# An antibody Fv against a *Phocaeicola plebeius* response regulator

The target is a response regulator transcription factor from *Phocaeicola plebeius*, possibly a single domain of it.

Target sequence: MLKSADINELTLAIQTILKGGQYLCKRFKTILNRMQTEEQIKEQLTLREMEVLQAIAKGFNTREIADLLHVSNNTIETHRKSLMSKLEARNAVDLVLKAINLGIIPLDSK

Starting heavy (HC) and light (LC) chains, each numbered sequentially: VH: QVHLVQSGSELKKPGASVKVSCKASGYTFTDHAMKWVRQAPGQGLEWMGWILTSSGRPAYAQGFTGRFVFSLDTSVDTAFLEISSLKTEDTGIYYCATSDADDEDEDGGTLFGLDVWGRGTLVTVSS VL: QSVLTQPPSASGTPGQSVNISCSGSSSISGFLGVYWYQQLPGTAPKLLIYRDNKRPSGVPDRFSGSKSDTSASLAISGLRSEDEADYYCATGVLGSLDLLFGGGTKLTVL

Predicted starting complex, target first:
Amino acid sequence: MLKSADINELTLAIQTILKGGQYLCKRFKTILNRMQTEEQIKEQLTLREMEVLQAIAKGFNTREIADLLHVSNNTIETHRKSLMSKLEARNAVDLVLKAINLGIIPLDSK
Amino acid sequence: QVHLVQSGSELKKPGASVKVSCKASGYTFTDHAMKWVRQAPGQGLEWMGWILTSSGRPAYAQGFTGRFVFSLDTSVDTAFLEISSLKTEDTGIYYCATSDADDEDEDGGTLFGLDVWGRGTLVTVSS
Amino acid sequence: QSVLTQPPSASGTPGQSVNISCSGSSSISGFLGVYWYQQLPGTAPKLLIYRDNKRPSGVPDRFSGSKSDTSASLAISGLRSEDEADYYCATGVLGSLDLLFGGGTKLTVL
């Protein structure tokens, strides 16, 4: 037997569908907001920033990334700063954790 | 002027080893990661991985984490690919390649824009 | 299992235009730059297009690249007999510092 709160929530969902609307519960809304945030951040990252982020996540330092991409150390540091700003990260560890949590890079990437 | 010279063809039996060399010239060797690509007879290109020439740190693609070893000799600007316990399916052309694009902006420079290639080393593994 | 699919062959006559497609499998969530390589018979590959639509110095502008979310195309206008070669698309994949090659397209100029 459904509780009265469950019945009210179900009724609202049905009424929303019947009016051609979209029903969003708290849990569903949280999922949608996360998906929108992930897409927004992905759109802000340049291709070079994504390459640098992938390399940071694999544990490469600034000199190694510069070698890999054939750019100066200063260029890589500029990209690291841009990544920190865009993902609101305090350091490289925080940057990688936020990128994983946002689904920008996979948790078990090699 | 930028140039990669690979060692000559190799004919080997299963179980043997081979070491392919790739000598670089015309650029600062330690500023450019060296990439390796395989092409089996009549097949397409296959990514093997790369080695950082600044540190000697390699990374291998899936399927190349066992018998394949990348190494360097920076005193002679040379990268090496060694394949141990050769199998007949290791037969193919092995290319070294790198990027020479000197482009510092976000649209230039390339992780995978390999614009300098060796001519390839044919390794034939036959019993 | 990430796969890039190209048509195995394409053909045209001198002066015509041709497009070579490159499609990512459903497991590919996004491209990290699309690259195109030309391989003339018996030679090493040559870079034609990098980072989706850019041409290295010395590549004529009749070669052009385009991409969408999970597909890419190489366009060759004003076909010449010397364009007869194998063409490979390639891309970086999220969570990897590896390049994924397509199976290649053999272009015949009739």

All structures and effects reported here are computed predictions rather than measurements.

## The light-chain loops and their heavy-chain neighbours

The sequence containing LC G33E and LC S96F is predicted to bind far more loosely than the starting design. LC G33 grazes target L47, and LC S96 lies lightly against target Q54 and K58. The variant has no reliable modelled pose, so crowding by the larger side chains is only an inference.

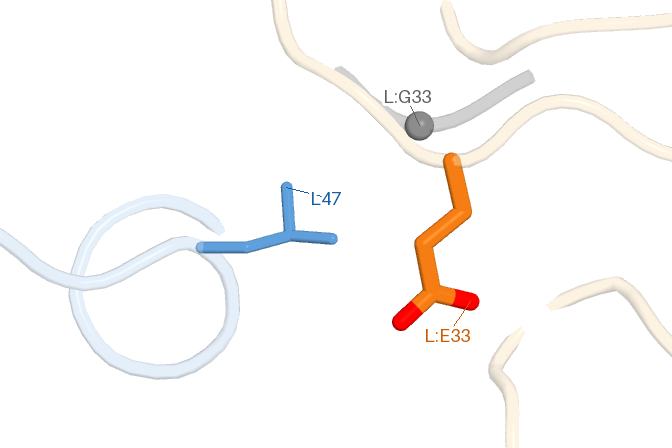
LC G33E beside target L47, with the old side chain gray, the new one orange and target residues blue. Dashes in these pictures mark polar contacts in a single prediction; only those that persist from model to model count as bonds in the text.

After HC L111P and LC R51F, the binder is expected to bind much more loosely. HC L111 in CDR-H3 packs against target E51, L68 and L69, while LC R51 in CDR-L2 rests on target L47 and forms a salt bridge with E51, despite the nearby R48. No dependable pose emerges, but proline lacks leucine's reach and phenylalanine cannot pair with an acid.

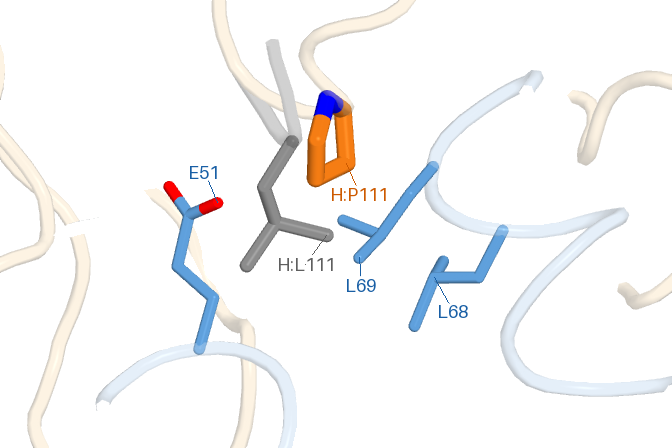
HC L111P, overlaid on the earlier pose, with target E51, L68 and L69.

HC T53S with HC T110A leaves a far weaker predicted binder. HC T53 hydrogen-bonds to target D67 through its backbone, and HC T110 brushes target R48 and L69. The variant cannot be placed confidently, and these contacts do not explain so large a loss.

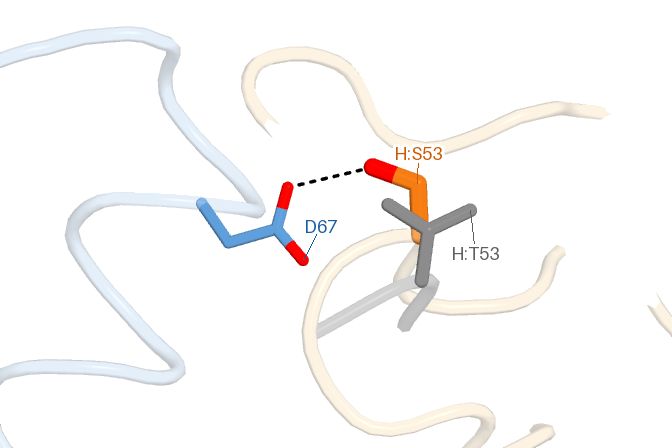
HC T53S beside target D67.

The combination of HC L111F and LC G33R is predicted to be very detrimental to binding, relative to the running best. The pose is again uncertain. A rigid ring may fit poorly where leucine meets target L68 and L69, and arginine may crowd target L47.

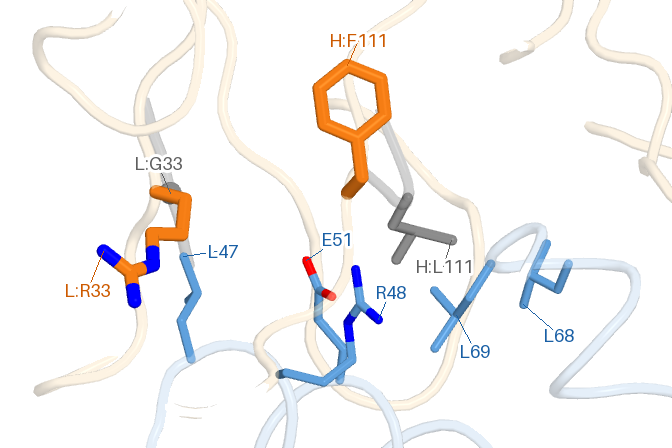
HC L111F and LC G33R, overlaid on the earlier pose, with target L47, R48, E51, L68 and L69.

The variant with LC G33D and LC R51E is expected to bind far less tightly than the running best. No reliable pose is found, though the charge reversal would replace the salt bridge to target E51 with repulsion. Glutamate, arginine and aspartate at LC 33 have all accompanied large losses, which suggests limited room regardless of charge.

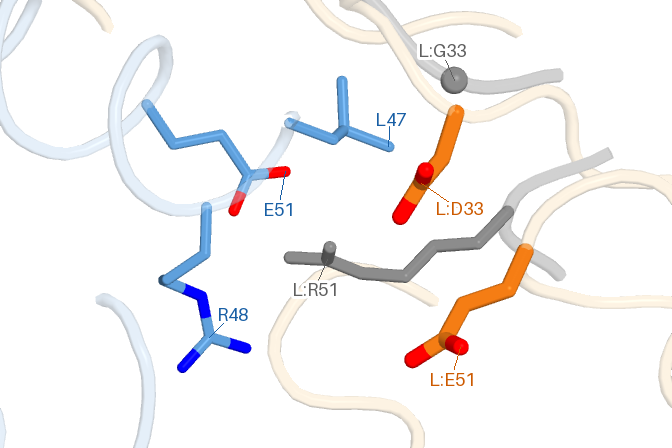
LC R51E and LC G33D, overlaid on the earlier pose, with target L47, R48 and E51.

It would seem that LC L32I with LC L97R leaves predicted affinity much lower. LC L32 covers target L47 and M50, and LC L97 in CDR-L3 lies against target Q54, A55, K58 and F60. The new arrangement is unresolved, but arginine plausibly suits this partly nonpolar patch poorly, especially beside a lysine.

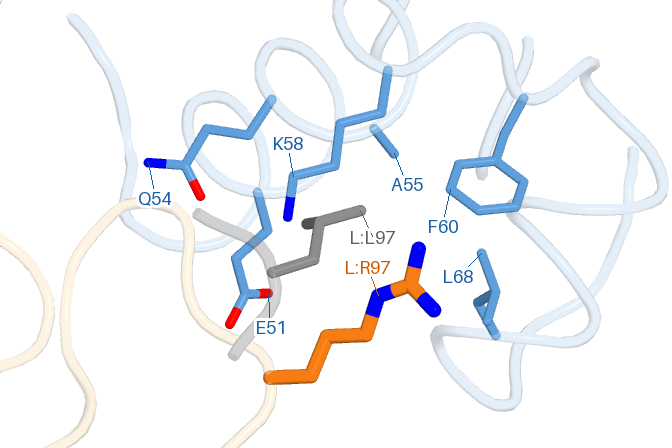
LC L97R with target E51, Q54, A55, K58, F60 and L68.

## CDR-H3 and the surrounding loops

The sequence containing HC D103A and HC D105E is expected to bind far more loosely. Neither aspartate contacts the target steadily, and the variant has no trustworthy pose, so the contacts offer no explanation.

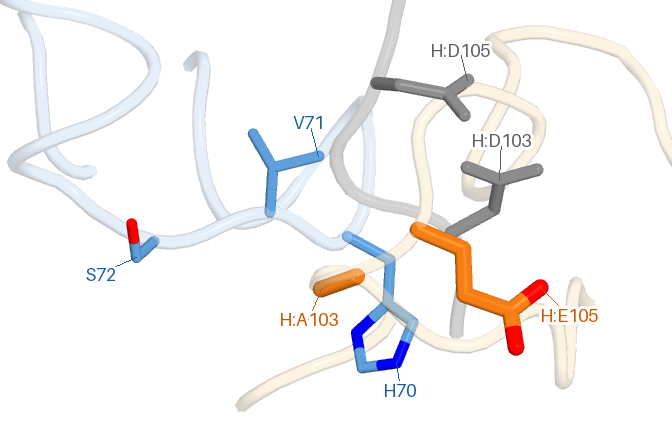
HC D103A and HC D105E, overlaid on the earlier pose, with target H70, V71 and S72.

After HC S55A, LC R51L and LC G95N, the binder is predicted to bind much more loosely. HC S55 only skims target E64, whereas the LC G95 backbone hydrogen-bonds to target Q54. The pose is undetermined, but leucine, like the other replacements for LC R51, cannot keep the salt bridge to target E51.

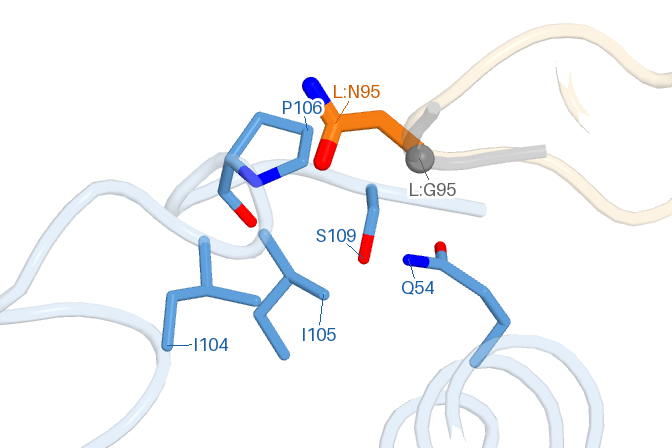
LC G95N, overlaid on the earlier pose, with target Q54, I104, I105, P106 and S109.

HC G109P with LC F31N leaves a stronger predicted binder, which replaces the starting design as the running best. Proline loses the glycine's backbone hydrogen bond to target R48, but neighbouring HC T110 gains one to target E51. LC N31 grazes target L47, where phenylalanine had no steady contact. The new hydrogen bond may help, although neither mutation can be credited alone.

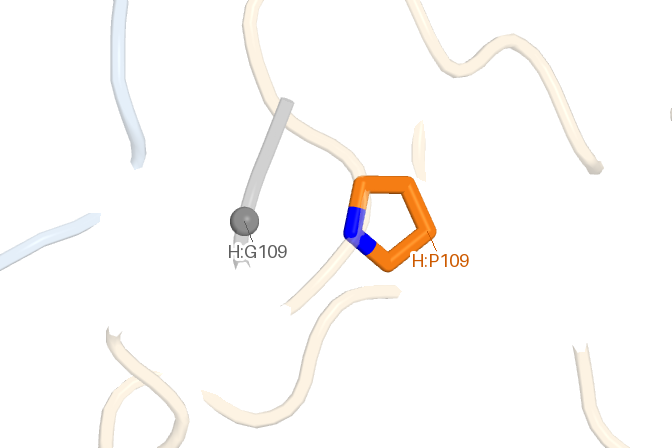
HC G109P, with the previous binder overlaid on the new pose and no target residue close enough to draw.

The combination of HC L52G, HC D102W and LC N31H is computed to be detrimental to binding, relative to the running best. HC L52 in CDR-H2 spans target F60, E64, D67 and L68, whereas glycine only brushes D67, and this lost packing is a plausible cause. HC W102 finds no steady partner, and hydrogen bonds from HC H32, S54 and T110 disappear. New contacts, including LC H31 on target M50 and HC S55 with target D67, apparently do not compensate.

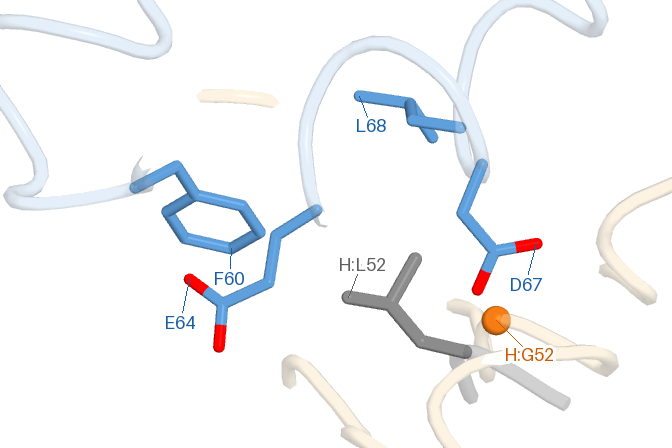
HC L52G with target F60, E64, D67 and L68.

The variant with HC D103S, HC L111Y and LC L97Q is expected to bind less tightly than the running best. The pose shifts, with HC 103 leaving target H70 and HC 111 leaving target L68. LC Q97 gives up target Q54, A55 and K58 to pack and hydrogen-bond at L68, while HC L52 loses target D67 and L68. HC P109 and T110 gain contacts, but the more polar replacements seem poor substitutes for the leucines.

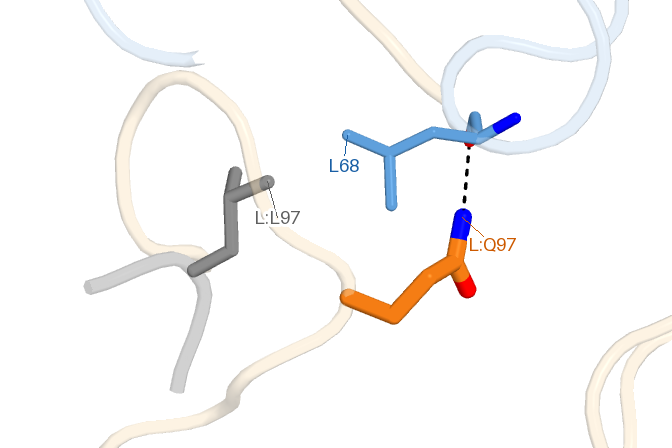
LC L97Q beside target L68, with the previous binder overlaid on the new pose.

It would seem that HC W50Q, HC D100L and HC P109G together leave predicted affinity higher, and this design becomes the running best. The restored glycine makes backbone hydrogen bonds to target R48 and L69. HC E106 now packs against target R48, and HC D107 hydrogen-bonds to R48 and T75. These gains may outweigh the loss of HC W50's packing on target F60 and L68, some HC S54 contacts and the HC T110 hydrogen bond. Neither residue at HC 100 contacts the target steadily.

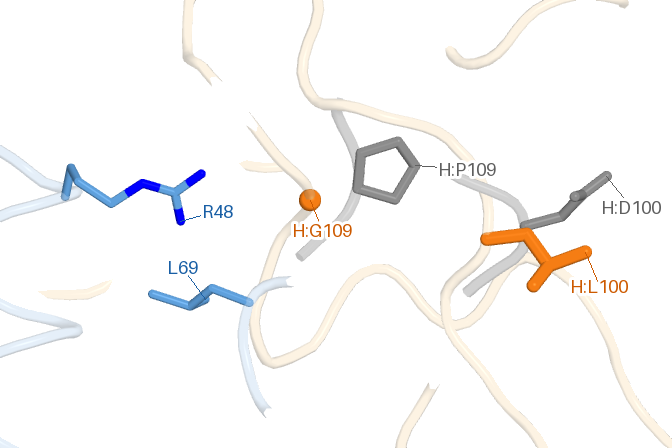
HC P109G and HC D100L with target R48 and L69, the previous binder overlaid on the new pose.

## CDR-H1, CDR-H2 and CDR-L3

The sequence containing HC L52H and LC L94W is predicted to bind far more loosely. The leucines pack on the target's F60–L68 patch and P106, respectively, and the variant has no reliable pose. Like glycine, histidine may fail to reproduce the nonpolar fit of HC L52.

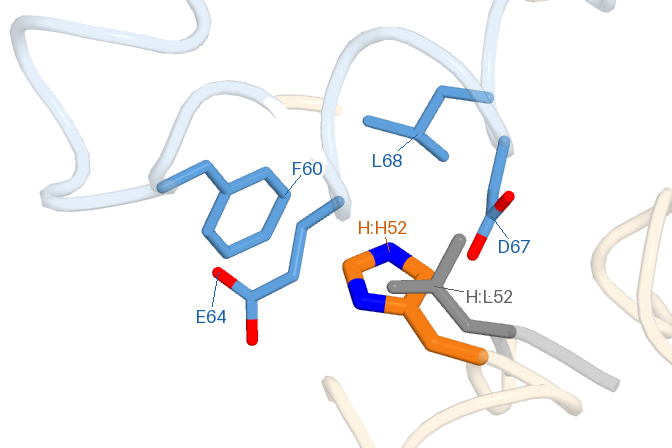
HC L52H with target F60, E64, D67 and L68.

After HC H32W and HC A59N, the binder is predicted to bind more tightly and becomes the running best. Tryptophan in CDR-H1 keeps histidine's packing on target H70 with a broader ring. HC N59 brushes target K58 as well as F60, and nearby HC R57 gains a hydrogen bond to the K58 backbone. Either mutation could account for the gain.

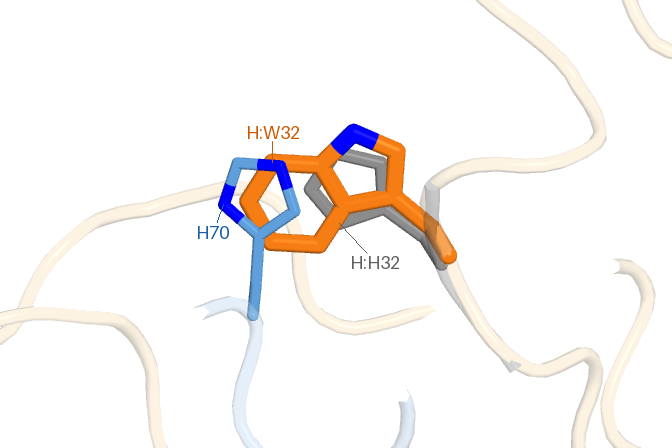
HC H32W beside target H70.

LC G95R with LC S96F leaves a weaker predicted binder. Arginine keeps the backbone hydrogen bond to target Q54, packs on I105 and P106, and bonds to the P106 and L107 backbones, while phenylalanine reaches target S109. However, HC R57 and LC N31 lose hydrogen bonds to the backbones of target K58 and L45, and LC L97 leaves target L68. The added contacts may come at the expense of established ones.

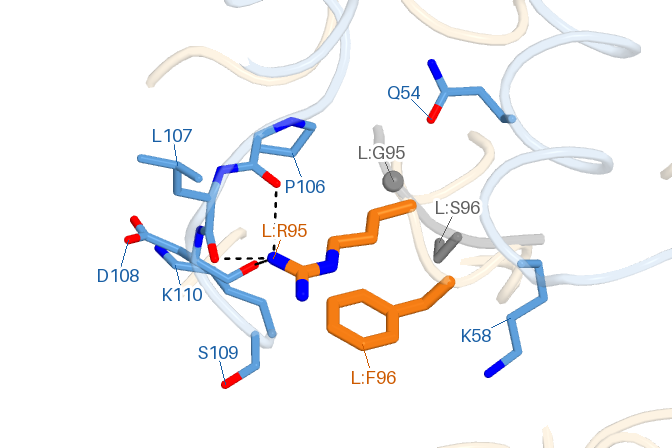
LC G95R and LC S96F with target Q54, K58 and P106 through K110.

## The interface as a whole

The best design carries HC H32W, W50Q, A59N and D100L with LC F31N, and HC 109 is glycine again. It is predicted to bind far better than the start, with moderate confidence in its interface.

Final sequences: VH: QVHLVQSGSELKKPGASVKVSCKASGYTFTDWAMKWVRQAPGQGLEWMGQILTSSGRPNYAQGFTGRFVFSLDTSVDTAFLEISSLKTEDTGIYYCATSLADDEDEDGGTLFGLDVWGRGTLVTVSS VL: QSVLTQPPSASGTPGQSVNISCSGSSSISGNLGVYWYQQLPGTAPKLLIYRDNKRPSGVPDRFSGSKSDTSASLAISGLRSEDEADYYCATGVLGSLDLLFGGGTKLTVL

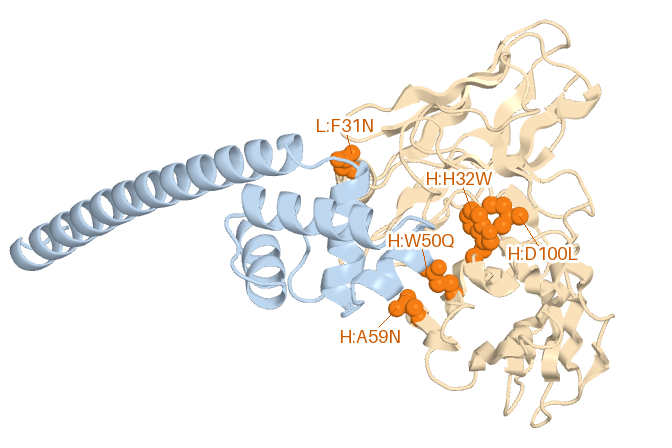
The final complex, with the target pale blue, the binder pale orange and side chains that differ from the start as orange spheres.

Because mutations always come in groups, preferences at single positions remain inferences. The predictions favor leucines at HC 52, HC 111 and LC 97, covering the surface around target A55, F60, L68 and L69. They also favor arginines at LC 51 and HC 57, paired with target E51 and E64. Around this core, the best design places an aromatic HC W32 on target H70, LC L32 on M50 and LC L94 on P106. Its hydrogen bonds include HC S54 to target D67, HC D107 and G109 to R48, LC N31 to the L45 backbone and LC G95 to Q54.

The predictions argue against replacing the core leucines, removing the positive charge at LC 51, or adding bulk at LC 33, 95 and 96.